Scientist: The target is UPF0237 protein HMPREF9129_1571 from Bacillota: MKAILTIIGKDFTGIVYRTSELLVKYNINILDINQTIMDDKFTAMMMVDLTNANTTFTEVVEGFDKLGEEIGVYIKIQNEDIFNKMHRI

The starting minibinder is: SLEDFIYYLRDFIRHRSGSLADVIRRVERVVRYLERYGGRKVRPIVRELRREYRRARRLYRRGASDKEINKQLIRIIYVIVKIKFKMN

Modelled complex:
Amino acid sequence: MKAILTIIGKDFTGIVYRTSELLVKYNINILDINQTIMDDKFTAMMMVDLTNANTTFTEVVEGFDKLGEEIGVYIKIQNEDIFNKMHRI
Amino acid sequence: SLEDFIYYLRDFIRHRSGSLADVIRRVERVVRYLERYGGRKVRPIVRELRREYRRARRLYRRGASDKEINKQLIRIIYVIVKIKFKMN
């Protein structure tokens, strides 16, 4: 299963460390990144592979949502099929 | 340390401090070190890092844009961070 991880925030180094920590915890690989770095703003969409994830998609969603709240950064993860349907229209 | 190398890559991406050629060489040195000393737990991730390094080198050799280079270096940063957490 593939998902889109969307991140928007200012603390580039903190974002990289904290999101990578969860990706390792859940055993999720990054397949692709589309990103913009402008001054200290970081905006990224990452395609990630959940095939070998060690927990449920619901727990992954909750974990990234909680991380976003904790560090004051917008973080959202959506199933690729749902994401594609929402954005092809 | 891997943390110091991550900061080095971030600084290049944001400020272009130094040369891309030096960045590419330093990434390969990190890959070689991890291949020799990283251990079995990280071996699959180090193979991933080697592939991402080769992609970066190819982009460098063909004169790819700063945007393409930065995208590839960020992928490399994320793979290095994965290795760091797996190494304990």

All structures and outcomes here come from models, with no experimental test behind them.

What does I74->F do in the binder's fourth helix?

Colleague: Predicted binding is essentially unchanged. The side chain grows and stays hydrophobic, but neither version docks reliably, so there are no contacts to compare. The starting design remains the parent sequence, meaning the best so far.

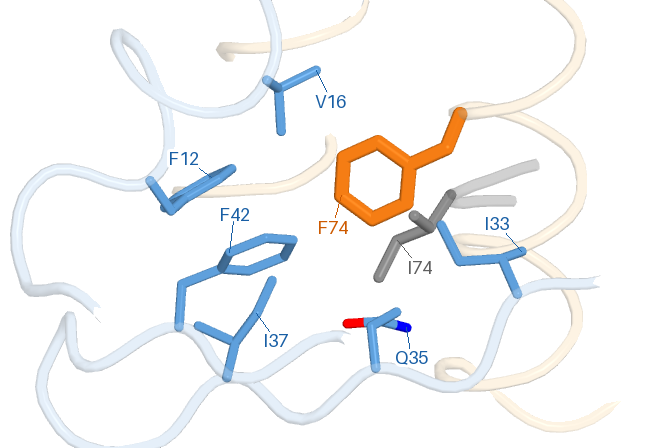
Binder I74->F near target V16, I33 and F42, with the old side chain gray, the new one orange and target residues blue. Throughout, dashed lines are the polar contacts of just the one model drawn; the discussion ignores those that don't recur across predictions.

Scientist: And Y78->T, a turn along that helix?

Colleague: This mutant scores below the parent sequence. A large aromatic side chain becomes a small, branched one that suits helices less well, though the uncertain docking leaves the cause open.

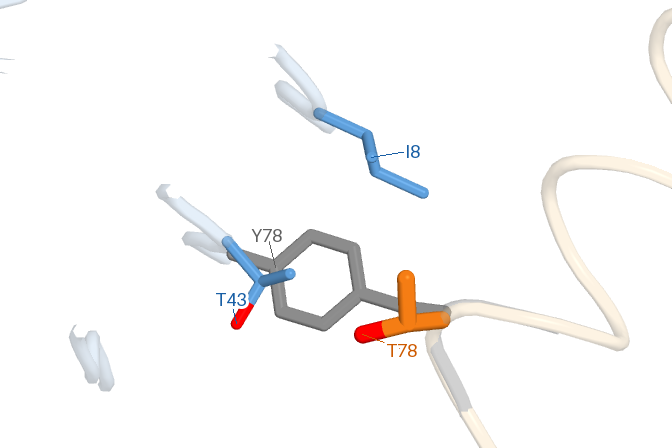
Binder Y78->T near target I8 and T43, with the old binder overlaid on the new pose.

Scientist: What about I77->E together with F85->V?

Colleague: Predicted binding is reduced. Both substitutions remove hydrophobic surface from the fourth helix and one adds a charge, but their effects can't be separated.

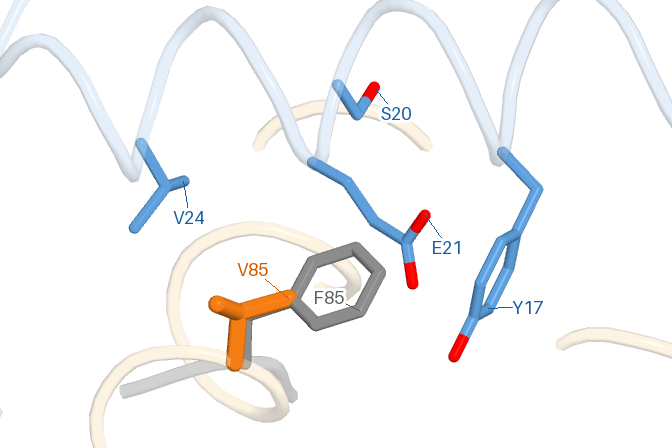
Binder F85->V near target Y17, S20, E21 and V24.

Scientist: How does Y78->M with K84->R fare?

Colleague: The pair is predicted to destabilize the complex. Position 78 loses its ring and hydroxyl, while 84 stays positive. There is no dependable pose to show which matters.

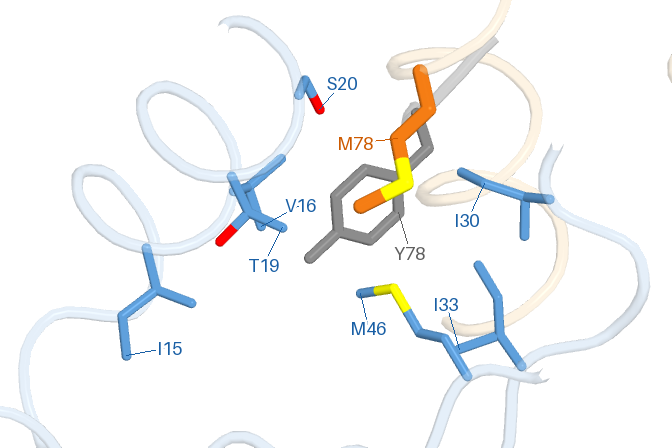
Binder Y78->M near target V16, S20, I30 and I33.

Scientist: And K84->F alone?

Colleague: It is predicted to bind more weakly. A flexible, charged side chain gives way to a nonpolar ring, with the binder's placement still unresolved.

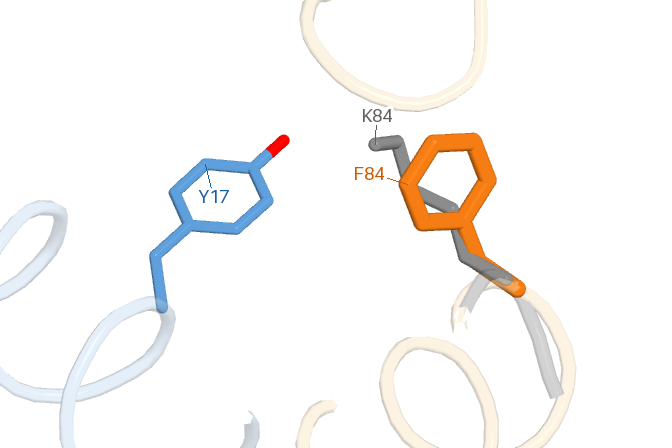
Binder K84->F near target Y17.

Scientist: In the first helix, what does R14->V do?

Colleague: It scores below the parent sequence. Valine lacks arginine's reach, charge and hydrogen-bond donors, but I can't tie the loss to a particular contact.

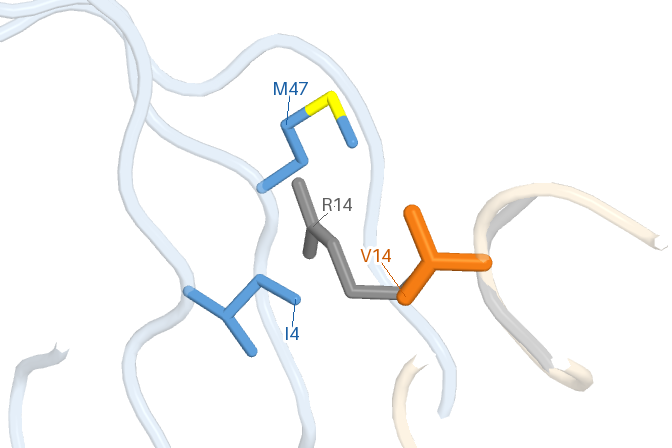
Binder R14->V near target I4 and M47, with the old binder overlaid on the new pose.

Scientist: What happens with I74->Q?

Colleague: Predicted binding is reduced. Since phenylalanine is tolerated here, the position may prefer a hydrophobic side chain, although no reliable pose backs that up.

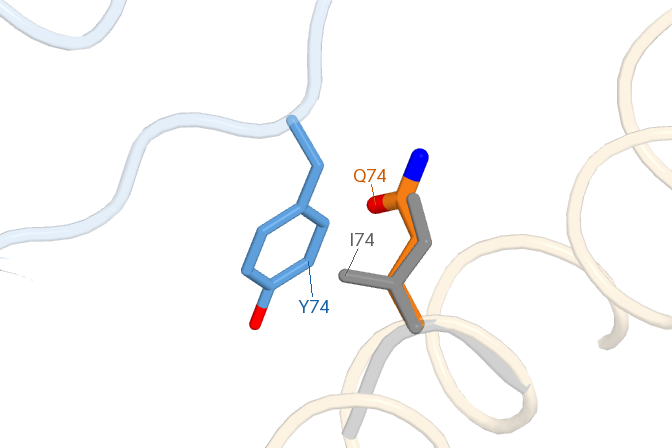
Binder I74->Q near target Y74, with the old binder overlaid on the new pose.

Scientist: And E3->A combined with Y78->N?

Colleague: This mutant is predicted to bind more weakly. The first helix loses a charge and the fourth an aromatic ring. Docking remains ambiguous, and either could be responsible.

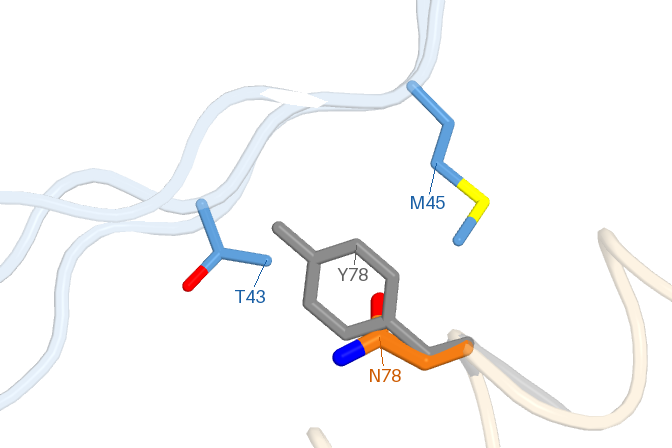
Binder Y78->N near target T43 and M45.

Scientist: What about E3->H by itself?

Colleague: It scores about level with the parent sequence, which stays as it is. The negative charge seems dispensable in this still poorly placed binder.

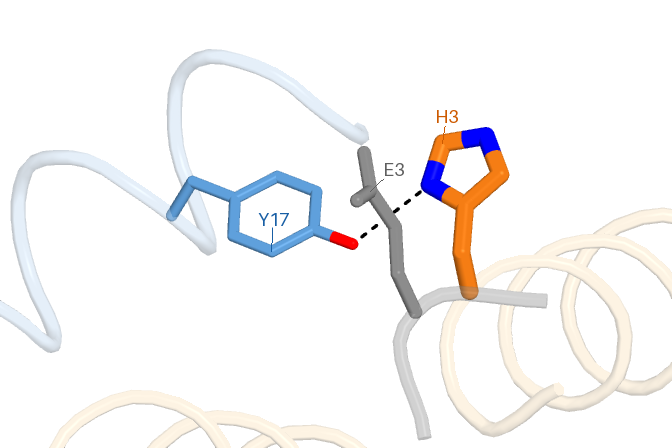
Binder E3->H near target Y17.

Scientist: How does F5->A, also in the first helix, fare?

Colleague: Predicted binding is improved, and this mutant becomes the parent sequence. The binder now has a defined pose, yet A5 makes no consistent contact with the target. The effect is presumably indirect, perhaps through how the binder's helices fit together.

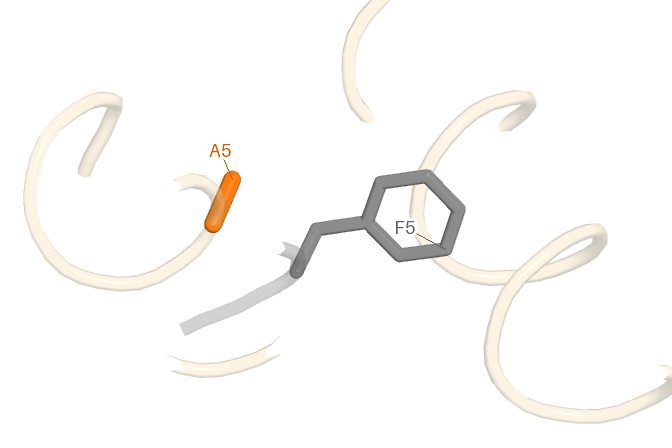
Binder F5->A, with no target residue close enough to be drawn.

Scientist: On that background, what do K67->H and K84->D do?

Colleague: They are predicted to destabilize the complex severely. In the parent sequence, K67 hydrogen-bonds to target N34 and makes a backbone hydrogen bond with Q35, while K84 hydrogen-bonds to target Y17. The mutant no longer docks reliably. Disturbing polar contacts at both ends of the fourth helix may explain that, but the share of each is unknown.

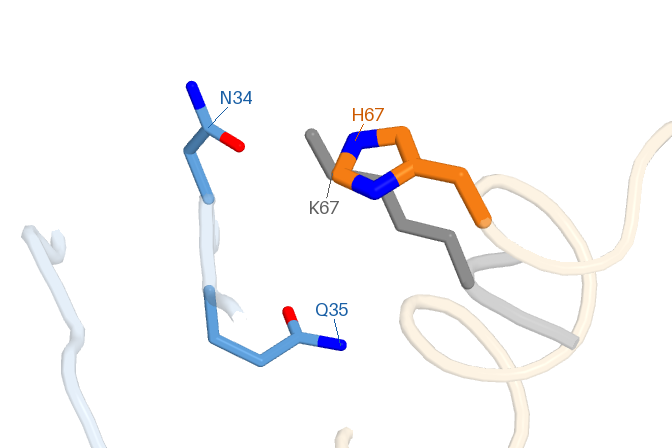
Binder K67->H near target N34 and Q35.

Scientist: And R14->L?

Colleague: It scores far below the parent sequence, and the pose becomes uncertain. Binder R14 forms a salt bridge with target D40, which leucine cannot do. The arginine probably helps anchor the first helix.

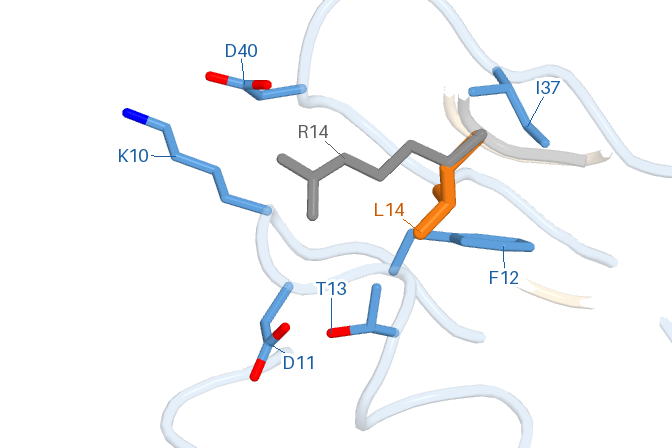
Binder R14->L near target K10, F12 and D40, with the mutant overlaid on the parent's pose.

Scientist: What about R10->S with Y78->L?

Colleague: Predicted binding is about the same, so neither is kept. Binder R10 lies against target T13 and Y17, while serine reaches only T13. Binder Y78 touches target S20, V24 and I30 and hydrogen-bonds to N29 and the I28 backbone; leucine keeps just the S20 and I30 contacts. New contacts from binder Y7 to target Y17 and binder F85 to target E21 may offset the losses.

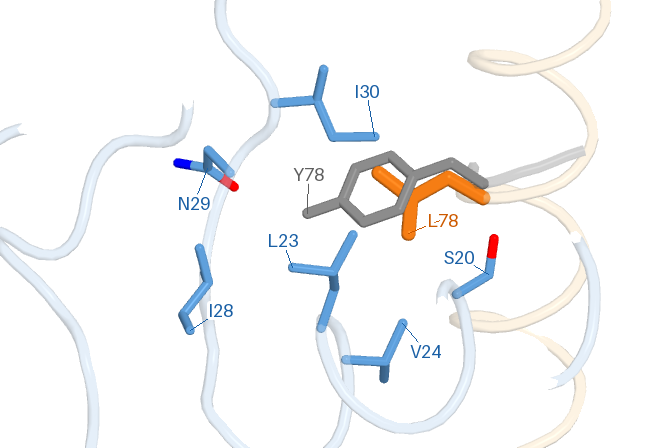
Binder Y78->L near target S20, V24, I28, N29 and I30.

Scientist: How do I74->Q and V81->K behave together?

Colleague: The mutant is predicted to bind much more weakly and has no dependable pose. Binder I74 normally rests on target I33 and Q35, and V81 nestles among target Y17, S20, E21 and V24. Burying polar or charged groups there is likely costly, though this pair doesn't isolate either substitution.

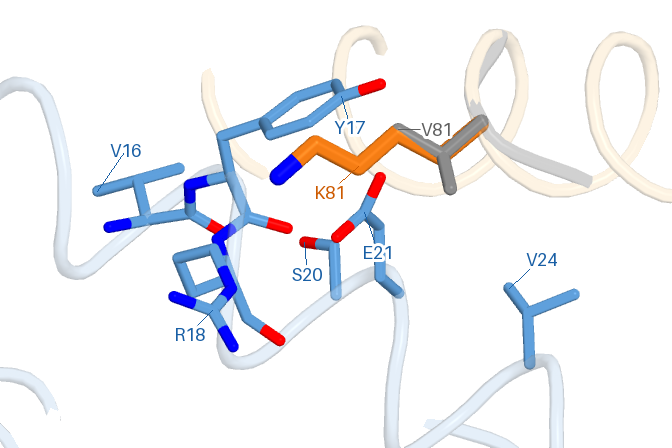
Binder V81->K near target Y17, S20, E21 and V24, with the mutant overlaid on the parent's pose.

Scientist: And K71->V, in the same helix?

Colleague: Predicted binding is effectively unchanged, and the parent sequence stays. Valine keeps the lysine's contact with target I33 but gives up its salt bridge to D32. Binder R75 also loses a hydrogen bond to the target's I30 backbone, while binder I74 gains contact with target F42. Either those polar links contribute little or the extra packing compensates.

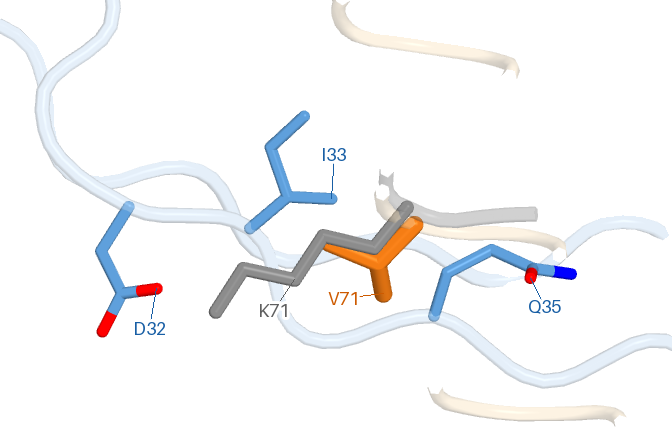
Binder K71->V near target D32, I33 and Q35.

Scientist: What do R14->I and K82->R do?

Colleague: Predicted binding is sharply reduced, and reliable docking is lost. Isoleucine cannot make R14's salt bridge to target D40, while binder K82, which leans on target V24, changes conservatively. The leucine result makes position 14 the likelier cause, without clearing 82.

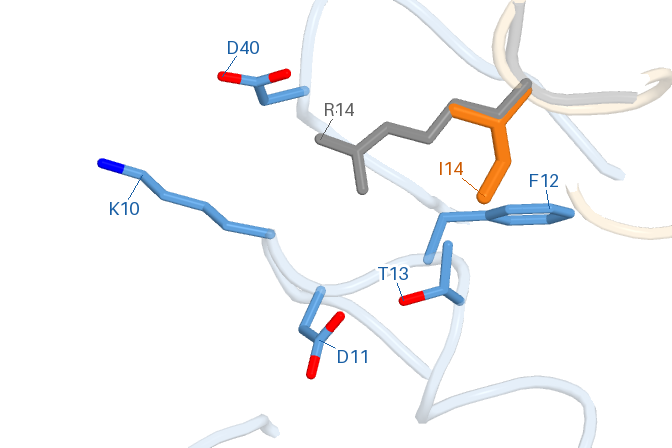
Binder R14->I near target K10, F12 and D40, with the mutant overlaid on the parent's pose.

Scientist: What about R10->E with R43->A, in the first and third helices?

Colleague: This mutant scores far above the parent sequence and takes its place. Where binder R10 lay against target T13 and Y17, glutamate hydrogen-bonds to the backbone of target G14, I15, V16 and Y17 and fits against G14 and V16. A target helix begins there, and the free backbone NH groups at a helix's start suit a carboxylate well.

Binder E3 and Y7 also gain contact with target Y17, and Y7 with T13, while binder K67 loses its backbone hydrogen bond with target Q35. Position 43 has no lasting target contact either way. Capping that helix is the plausible explanation, but neither substitution appears alone.

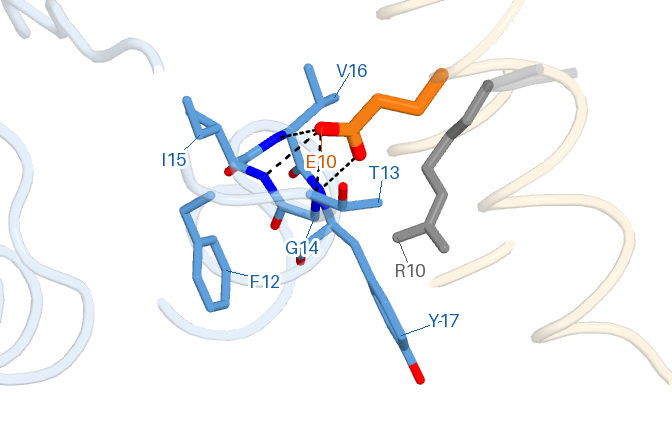
Binder R10->E near target T13, G14, I15, V16 and Y17.

Scientist: With those in place, how does R14->W fare?

Colleague: It is predicted to bind more weakly. In this parent sequence, R14 hydrogen-bonds to the backbone of target K10 and F12 and touches F42. Tryptophan lies against target K10, D11 and F42 without those bonds. Binder K67 gains a hydrogen bond to target N34 and binder I74 a contact with F42, but binder K84 loses its bond to target Y17. Bulk apparently cannot replace arginine's polar grip on the loop.

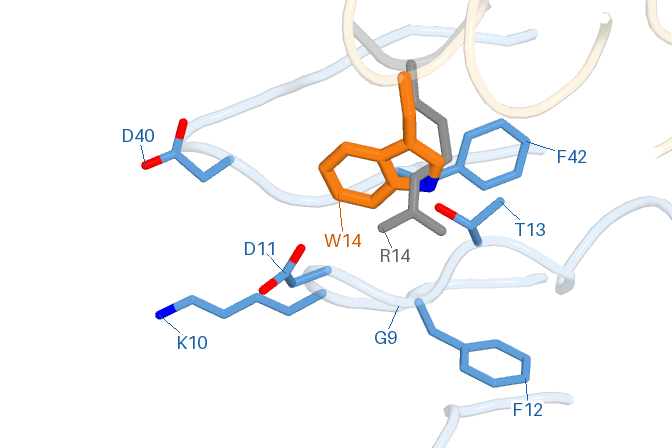
Binder R14->W near target K10, D11, F12 and F42.

Scientist: And K84->F on this background?

Colleague: It is predicted to destabilize the complex greatly, leaving the pose uncertain. Phenylalanine cannot make the lysine's hydrogen bond to target Y17, which may be why the substitution loses ground here, as it does in the starting design.

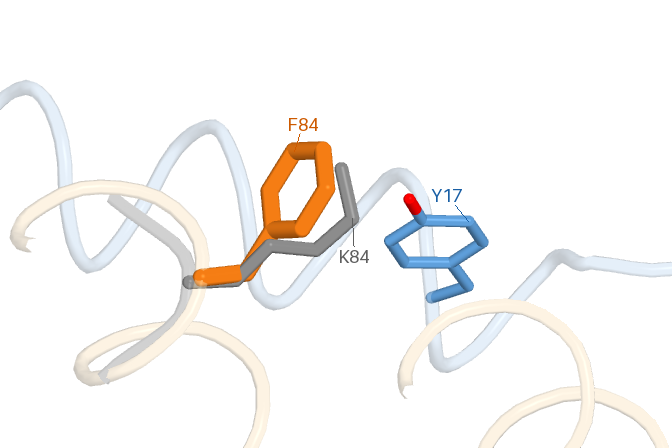
Binder K84->F near target Y17, with the mutant overlaid on the parent's pose.

Scientist: Which design is best overall?

Colleague: The one carrying F5->A, R10->E and R43->A. It scores far above the start and has a confidently predicted interface. Its sequence is: SLEDAIYYLEDFIRHRSGSLADVIRRVERVVRYLERYGGRKVAPIVRELRREYRRARRLYRRGASDKEINKQLIRIIYVIVKIKFKMN

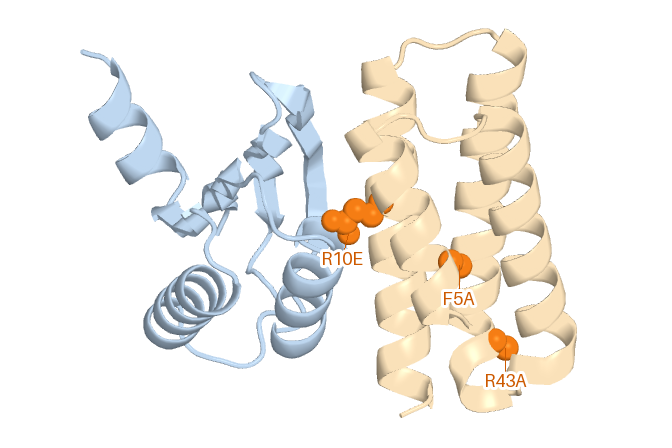
The final complex, with the target pale blue, the binder pale orange and side chains that differ from the start as orange spheres.

Scientist: So what does this target want from a binder?

Colleague: The predictions favor a polar anchor on the binder's first helix. Glutamate at 10 caps the target's backbone from G14 to Y17, and arginine at 14 holds the loop at target K10 and F12. Binder E3, I6 and Y7 gather around target Y17.

On the fourth helix they favor a largely hydrophobic face. Binder I74 and I77 cover target V16, with I74 also reaching I33 and Q35, while Y78, V81, K82 and F85 surround target V24. Polar contacts line that face: binder K84 with target Y17, N70 with Q35, K71 with D32, R75 with the I30 backbone, and Y78 with I28 and N29. Position 71 tolerates valine, and 78 accepts leucine alongside R10->S. Away from the interface, alanine is preferred to phenylalanine at 5.

The predictions argue against hydrophobic replacements for binder R14, phenylalanine at 84, glutamine at 74 and threonine at 78. Charges at 77 or 81 also look unfavorable, though that evidence comes only from paired substitutions.